How does a small protein grip a surface that is both oily and charged? This site, on a ligand-binding SRPBCC domain-containing protein from Neisseriales, spans helices and strands where hydrophobic side chains lie among many arginines. A partner must repay the cost of stripping water from any polar group it covers.

Target sequence: MRRFAHFTVRSRLRADADQVWAHATNAVGINAELRPWLRMRLPGNALPAGLAPPARIGRCWILLFGLLPVEYDELELTRLEPGAFDERSTMLTQRRWLHRRRVRAVAGGCEVVDRVGFAPSALLLLRLHYAIFHLVFAWRHARLRRRFSRL

Starting minibinder, 91 residues: MSKAAKAAVAAFRFLLLAAAALAYVLYVLENFDDEEVSDDDDDEEEEEAFWEASDSSSSEFDRKATELFARLIESSDKITSAFSKLLSKWS

This is the structural model for those sequences.
């Protein structure tokens, strides 16, 4: 029996959608969402210019406190356009990792929606991985709300 | 504030955030159920369903968990601010 889990985290922010999207599409902004717990190290420390999905970015190490490698994401983008990306990857601990982010204009600001799906390589760790990943995205959204203010 | 006082505030904030993170994990683990998991044997079907789901399809649990964490962070920020003011008063 193979198990697949998913969750969605959303926030409404006072900033314009374009502003939040620009923040979300570079290494500095991605890591601002993860600080201080995690750091994602992109190959070349940046997303390549002129990406045309499907695009394999490569192995992005995930470092606990910016020091200890605890995970990696073999990052592949299958959609990338203003306000939207789709990721279909594998990770050290996951045989499949799916992540889509949408940043959409709403009255007074924007809404950021992250939907995450994953399939652990080891079945017995599903609940733990679910709790950890849900926490990571809850934290990322807490960082966004601090940076851009809640709507 | 002195460098020592700034470090103390940072350490205090870190401990509060770690506690908030732990509380959140325990909440998720205790309230986790089958609505957040698919038992289908076909990963390809699960991926298709994932991509086809609308953004408005988030579960009630996801919404409640997100709101809980937001409140924990707000409380942590308030407590940290009070601690920082106290240290400034005594330094």
């Amino acid at each position: 029996m193979r198990r697949f889990a998913h969750f969605t985290v959303r926030s409404r922010l006072r900033a314009d959608a374009d502003q939040v999207w620009a923040h979300a599409t570079n290494a500095v902004g991605i890591n601002a969402e993860l600080r201080p717990w995690l750091r994602m190290r992109l190959p070349g420390n940046a997303l390549p210019a002129g990406l045309a999905p499907p695009a394999r970015i490569g192995r992005c190490w995930i470092l606990l406190f910016g020091l200890l490698p605890v995970e990696y994401d073999e990052l592949e983008l299958t959609r990338l356009e203003p306000g939207a990306f789709d990721e279909r990857s594998t990770m050290l601990t996951q045989r499949r990792w799916l992540h889509r982010r949408r940043v959409r204009a709403v009255a007074g600001g924007c809404e950021v929606v992250d939907r995450v799906g994953f399939a652990p390589s080891a079945l017995l760790l599903l609940r733990l991985h679910y709790a950890i990943f849900h926490l990571v995205f809850a934290w990322r959204h807490a960082r966004l709300r601090r940076r851009f203010s809640r709507l | 504030m002195s460098k020592a006082a700034k470090a103390a505030v940072a350490a205090f904030r870190f401990l509060l955030l770690a506690a908030a993170a732990l509380a959140y994990v325990l909440y998720v683990l205790e309230n986790f159920d089958d609505e957040e998991v698919s038992d289908d044997d076909d990963d390809e079907e699960e991926e298709e369903a994932f991509w086809e789901a609308s953004d408005s399809s988030s579960s009630e649990f996801d919404r409640k968990a997100t709101e809980l964490f937001a409140r924990l962070i707000e409380s942590s920020d308030k407590i940290t601010s009070a601690f920082s003011k106290l240290l400034s008063k005594w330094s």

None of these binders has been made or tested; all structures and outcomes are predictions. Each variant makes replacements in the current lead, the best binder so far, and is compared with it.

## Variant 1

Q: Imagine the starting binder with Y24F and E36S. How does its affinity compare?

A: It is predicted to be higher. In the first helix, F24 gives up tyrosine's hydrogen bond to target H134 but still rests against H134, L135 and A138. Loop position 36, previously in glancing contact, now pairs its backbone with target H6. That may outweigh the losses, which include binder D62's hydrogen bonds to target Y130 and H134. Both replacements carry forward.

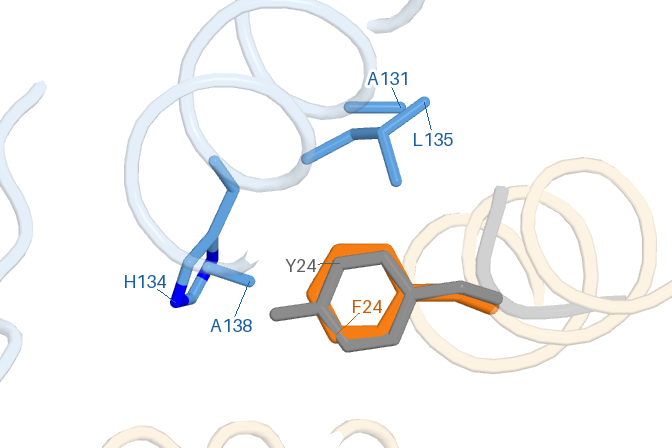
Y24F, with the old side chain gray, the new one orange, and target A131, H134, L135 and A138 blue. These views use one predicted model apiece and draw its polar contacts as dashes; the text goes by what most predictions agree on, which may be fewer bonds.

## Variant 2

Q: Would A21F, D40S and I73Y loosen the binder's grip?

A: No, the modelled grip tightens. Where alanine meets only target L135, F21 also reaches W37 and W139. Y73 extends the third helix's contact from target W139 to A142 and R146, and S40 pairs its backbone with target R2. Fuller packing and longer strand pairing plausibly help, though their shares cannot be separated. All three join the current lead.

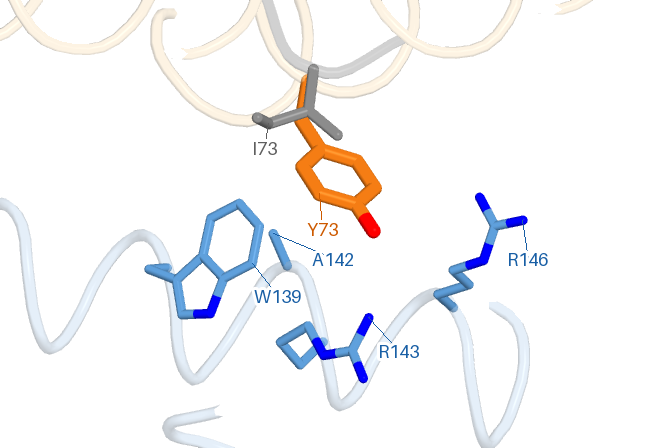
I73Y beside target W139, A142, R143 and R146.

## Variant 3

Q: Would F21Y, S57A and F69Y hurt binding?

A: Yes, they are predicted to hurt badly. Y21 loses target W139, A57 gives up a faint touch on target R10, and Y69 keeps phenylalanine's partners. The added hydroxyls may be costly to bury on this hydrophobic face.

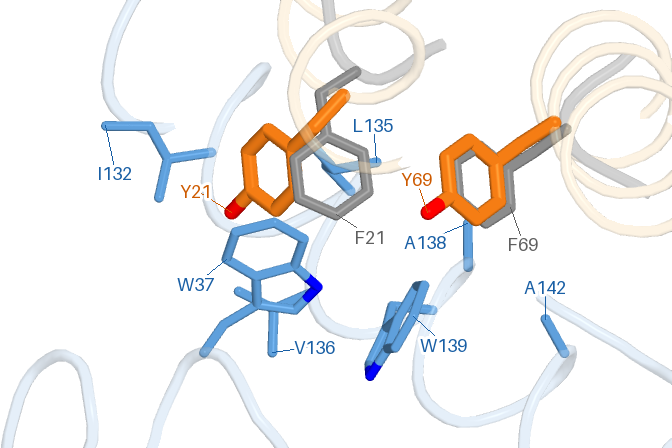
F21Y and F69Y near target W37, L135, A138 and W139.

## Variant 4

Q: What is the expected outcome of A19P, E46N and E74D?

A: Probably unchanged binding. N46 still lies against target F4, and D74 preserves the salt bridge to target R150. Position 19 has no lasting target contact either way; proline often disrupts helices, yet no net penalty appears. The current lead stays.

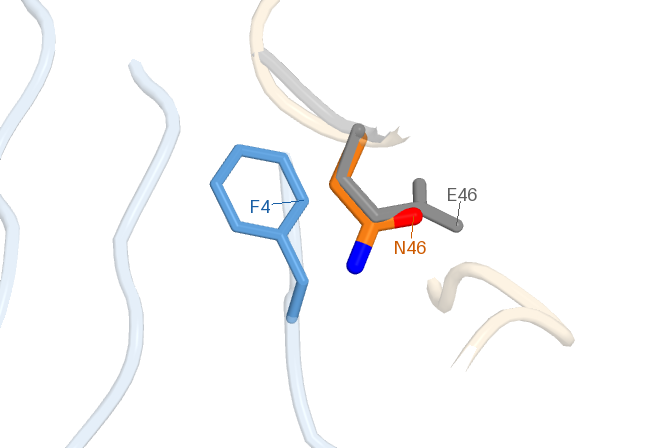
E46N against target F4.

## Variant 5

Q: Do F32W, D43W and W51G make a stronger binder or a weaker one?

A: A weaker one, by prediction. W32 keeps target R127 and Y130, but W43 trades salt bridges to target R2 and R95 for contact with R96. G51 retains a backbone hydrogen bond while losing the ring that covers target D86, L98 and R100. Either loss from the second helix could matter.

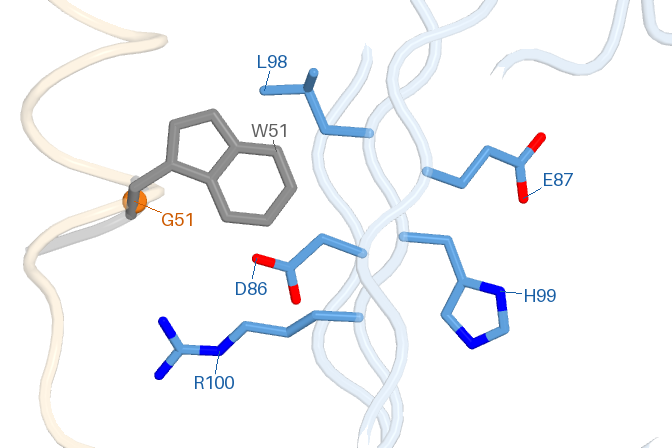
W51G beside target D86, L98 and R100.

## Variant 6

Q: Picture the current lead with E46N and S58E. Where does its affinity land?

A: Computed affinity is comparable. N46 keeps target F4, while loop residue E58 keeps target T8 and adds a salt bridge to R10. Binder D39 loses its bridge to target R3, perhaps offsetting that gain. Neither replacement is kept.

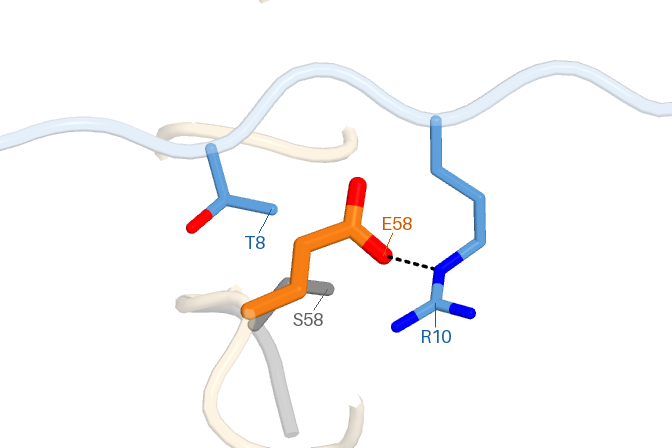
S58E near target T8 and R10.

## Variant 7

Q: Would the binder lose grip with D39E and S54G?

A: No, its predicted grip stays about the same. The longer acid still touches target M1 and pairs with R3, and position 54 remains peripheral. Binder W51 and A53 lose backbone hydrogen bonds to target R100 without evident cost. The current lead stands.

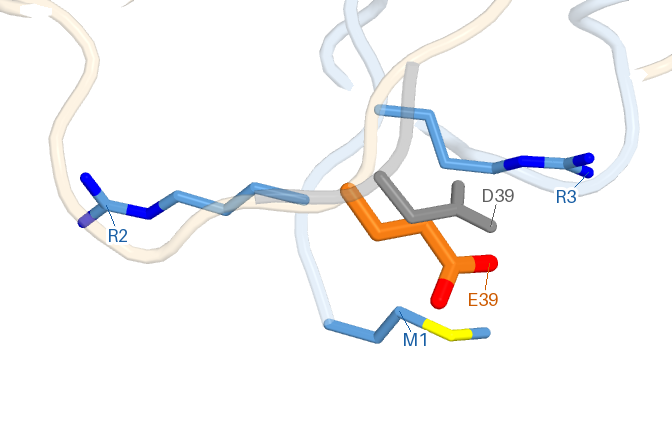
D39E alongside target M1, R2 and R3.

## Variant 8

Q: Would pairing S54G with D77E hurt how the binder sticks?

A: No real effect is expected. G54 only brushes the target, and the same bonds to target R100 disappear. E77 loses aspartate's salt bridge to target R146, suggesting that this pair is dispensable. Nothing carries forward.

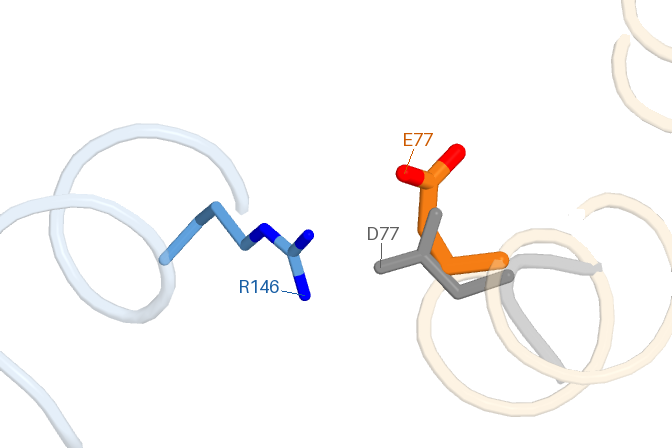
D77E near target R146.

## Variant 9

Q: What should we expect from D62K and F69V?

A: Greatly diminished binding is predicted. K62 leaves target F7 and T8 for H134, giving up aspartate's hydrogen bond to the T8 backbone. V69 still meets target L135 and A138 but falls short of W139 and A142. The third helix seemingly loses both a polar anchor and hydrophobic coverage.

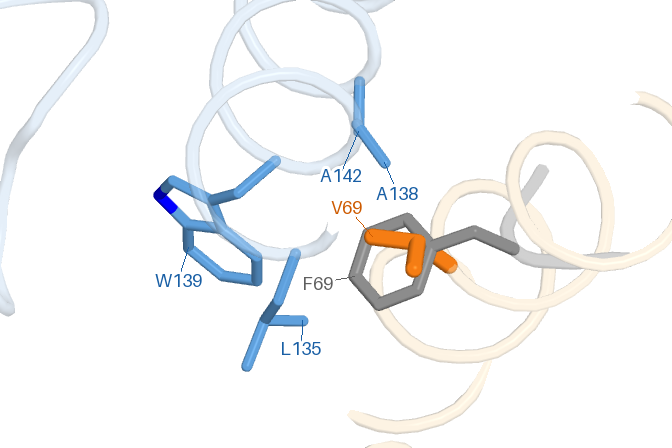
F69V facing target L135, A138, W139 and A142.

## Variant 10

Q: Which describes the binder with S36Y, V37S and E46D: stronger or weaker?

A: Neither; modelled binding is equivalent. Y36 keeps its backbone pairing with target H6 but loses the hydrogen bond to Y130. S37 shifts from target R3 and L126 to R2 and A5, and D46 keeps target F4. Nearby backbone bonds and salt bridges swap partners, apparently an even trade. The current lead remains.

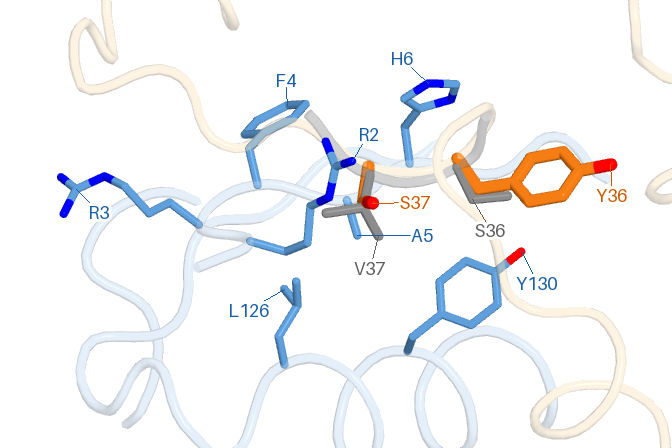
S36Y and V37S beside target R2 through H6, L126 and Y130.

## Variant 11

Q: Suppose the binder carries L29D, E35T and T66L. How does its affinity compare?

A: It is predicted to be far lower. D29 gains a salt bridge to target R127 but loses leucine's packing against R127 and A131. T35 drops a backbone hydrogen bond to target H6, while L66 turns marginal contact into packing against target V9 and A138. Putting charge into a hydrophobic contact at position 29 is one plausible cause.

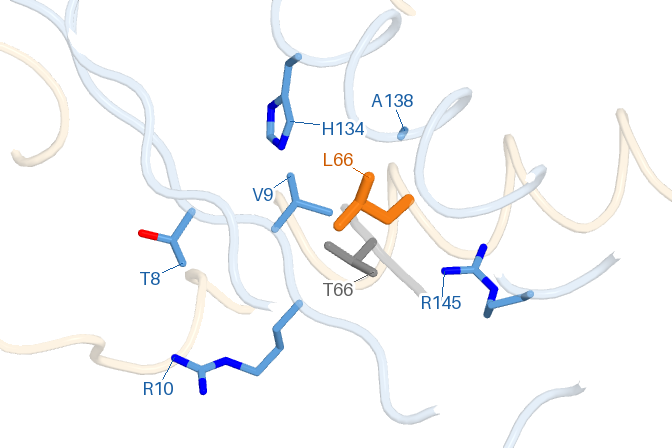
T66L near target V9, H134 and A138.

## Variant 12

Q: Would the grip slip with D43W, E47W and E67W?

A: Yes, the computed grip loosens. The acids' salt bridges to target R2, R95, R88, R96 and R150 vanish. W43 settles against target R96 and A119, and W47 against target F4, L98 and G117, while W67 finds no steady partner. Added bulk seems a poor substitute for matched charge.

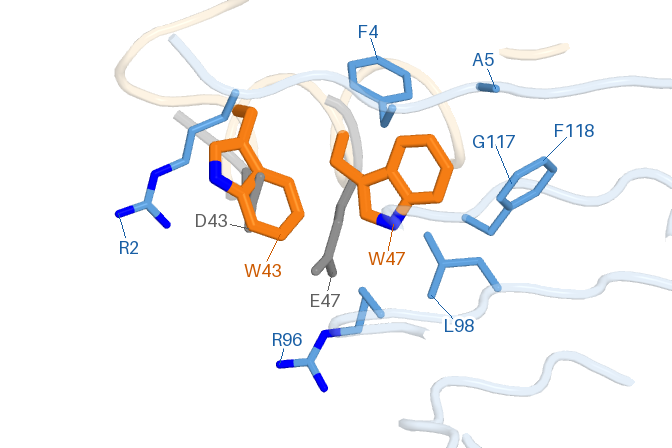
D43W and E47W near target R2, F4, R96 and L98.

## Variant 13

Q: Would A53E, A65Y and E67Q harm binding?

A: Yes, they are predicted to. E53 keeps alanine's contacts with target R100 and R115, and Y65 presses more fully on target H134, but Q67 loses the salt bridge to target R150. Binder F24 and L29 also lose target A138 and A131, respectively, so disturbed packing may contribute.

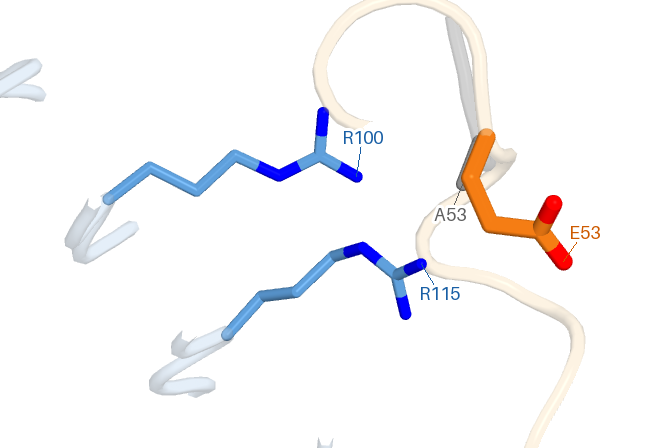
A53E beside target R100 and R115.

## Variant 14

Q: What is the expected result of S36T and D62S?

A: Probably diminished binding. T36 stays paired with target H6 but loses its hydrogen bond to Y130. S62 exchanges its hold on target F7 and T8 for a hydrogen bond to H134. Variant 10 tolerates losing the Y130 bond, which points tentatively to position 62.

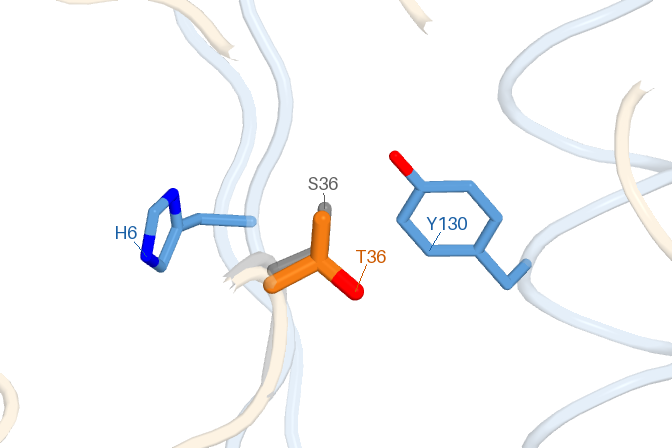
S36T with target H6 and Y130.

## Variant 15

Q: Is the binder stronger or weaker with F14Y, F24I and E47I?

A: Much weaker, the prediction says. Y14 moves from target W37 to P36. I24 keeps target L135 but loses H134 and A138, and I47 touches target R88 and R96 without the former salt bridges. Both poorer packing and lost charge pairing may be responsible.

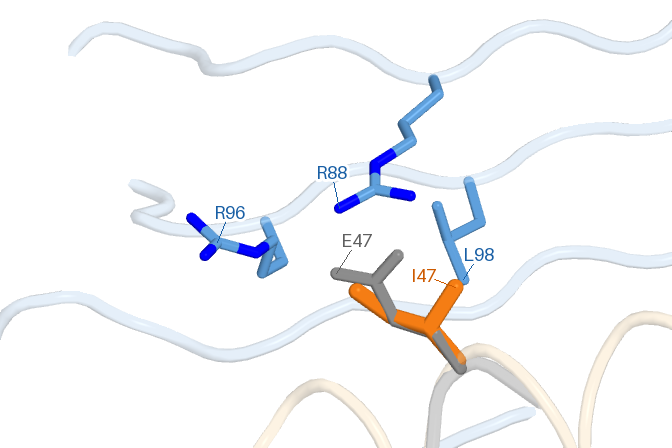
E47I among target R88, R96 and L98.

## Variant 16

Q: Imagine adding S38T, S56G and T66Q. What happens to affinity?

A: Predicted affinity is roughly unchanged. T38 preserves backbone pairing with target F4, and G56 still grazes target R10. Q66 gains contact with target V9 and hydrogen bonds to S11 and the R10 backbone, which may merely replace bonds to water. The current lead holds.

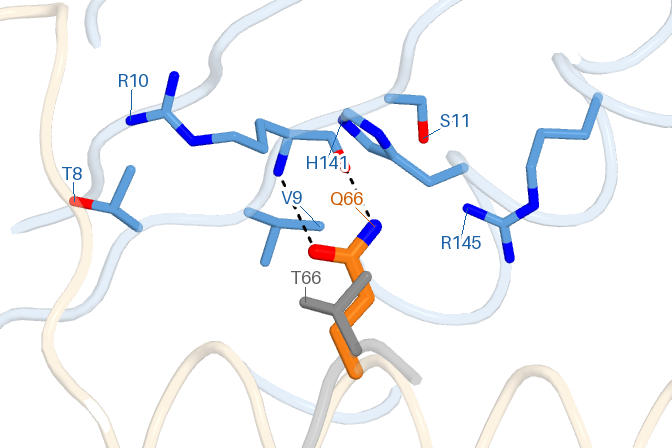
T66Q near target V9, R10 and S11.

## Variant 17

Q: Would F32Y and E35D cost the binder its grip?

A: No, the modelled grip is about the same. Y32 keeps target Y130 but loses R127, and D35 loses the backbone hydrogen bond to target H6. These lost loop contacts appear expendable, and neither replacement is adopted.

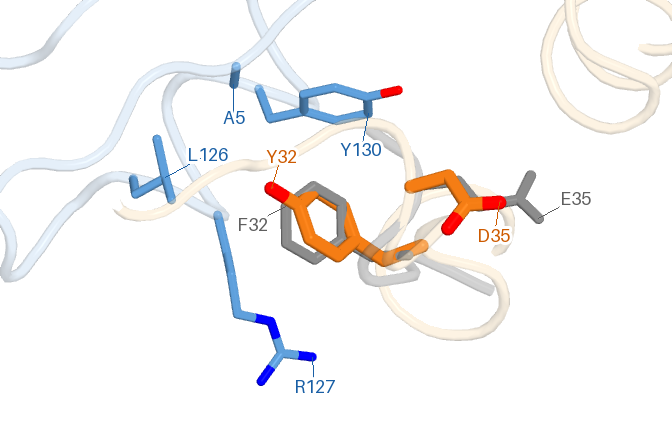
F32Y and E35D near target A5, L126, R127 and Y130.

## What this target wants

The best design overall is variant 2, which carries A21F, Y24F, E36S, D40S and I73Y and is predicted to bind better than the start.

Final sequence: MSKAAKAAVAAFRFLLLAAAFLAFVLYVLENFDDESVSDSDDDEEEEEAFWEASDSSSSEFDRKATELFARLYESSDKITSAFSKLLSKWS

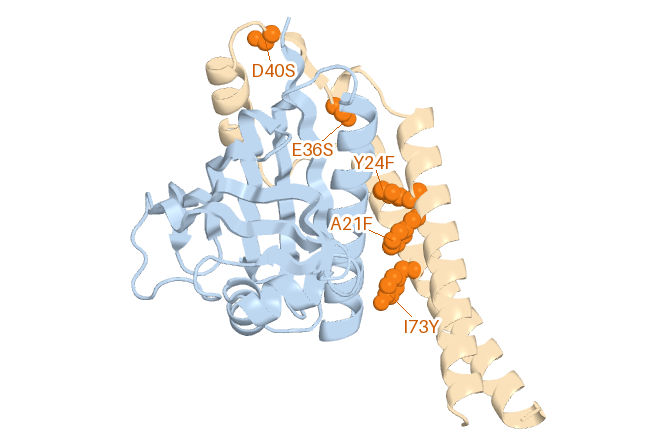
The final complex, with the target pale blue, the binder pale orange and side chains that differ from the start as orange spheres.

Because replacements come in groups, lessons about single positions are inferences. The predictions favor broad hydrophobic coverage around target W37, L135 and W139: phenylalanines at binder positions 14, 21, 24 and 69, with tyrosine at 73. Leucine at 29 extends that coverage to target A131. Variants that add hydroxyls to these phenylalanines, shrink them or put a charge at 29 fare far worse.

Along the target's first strand, the predictions favor backbone pairing through binder positions 36, 38 and 40, where serine serves well and some alternatives are tolerated. They also favor aspartate at 62 against target T8, tryptophan at 51 over target L98, and acids at 43, 47 and 67 facing arginines. Avoid trading those acids for neutral bulk, and expect little from simply adding polar contacts elsewhere.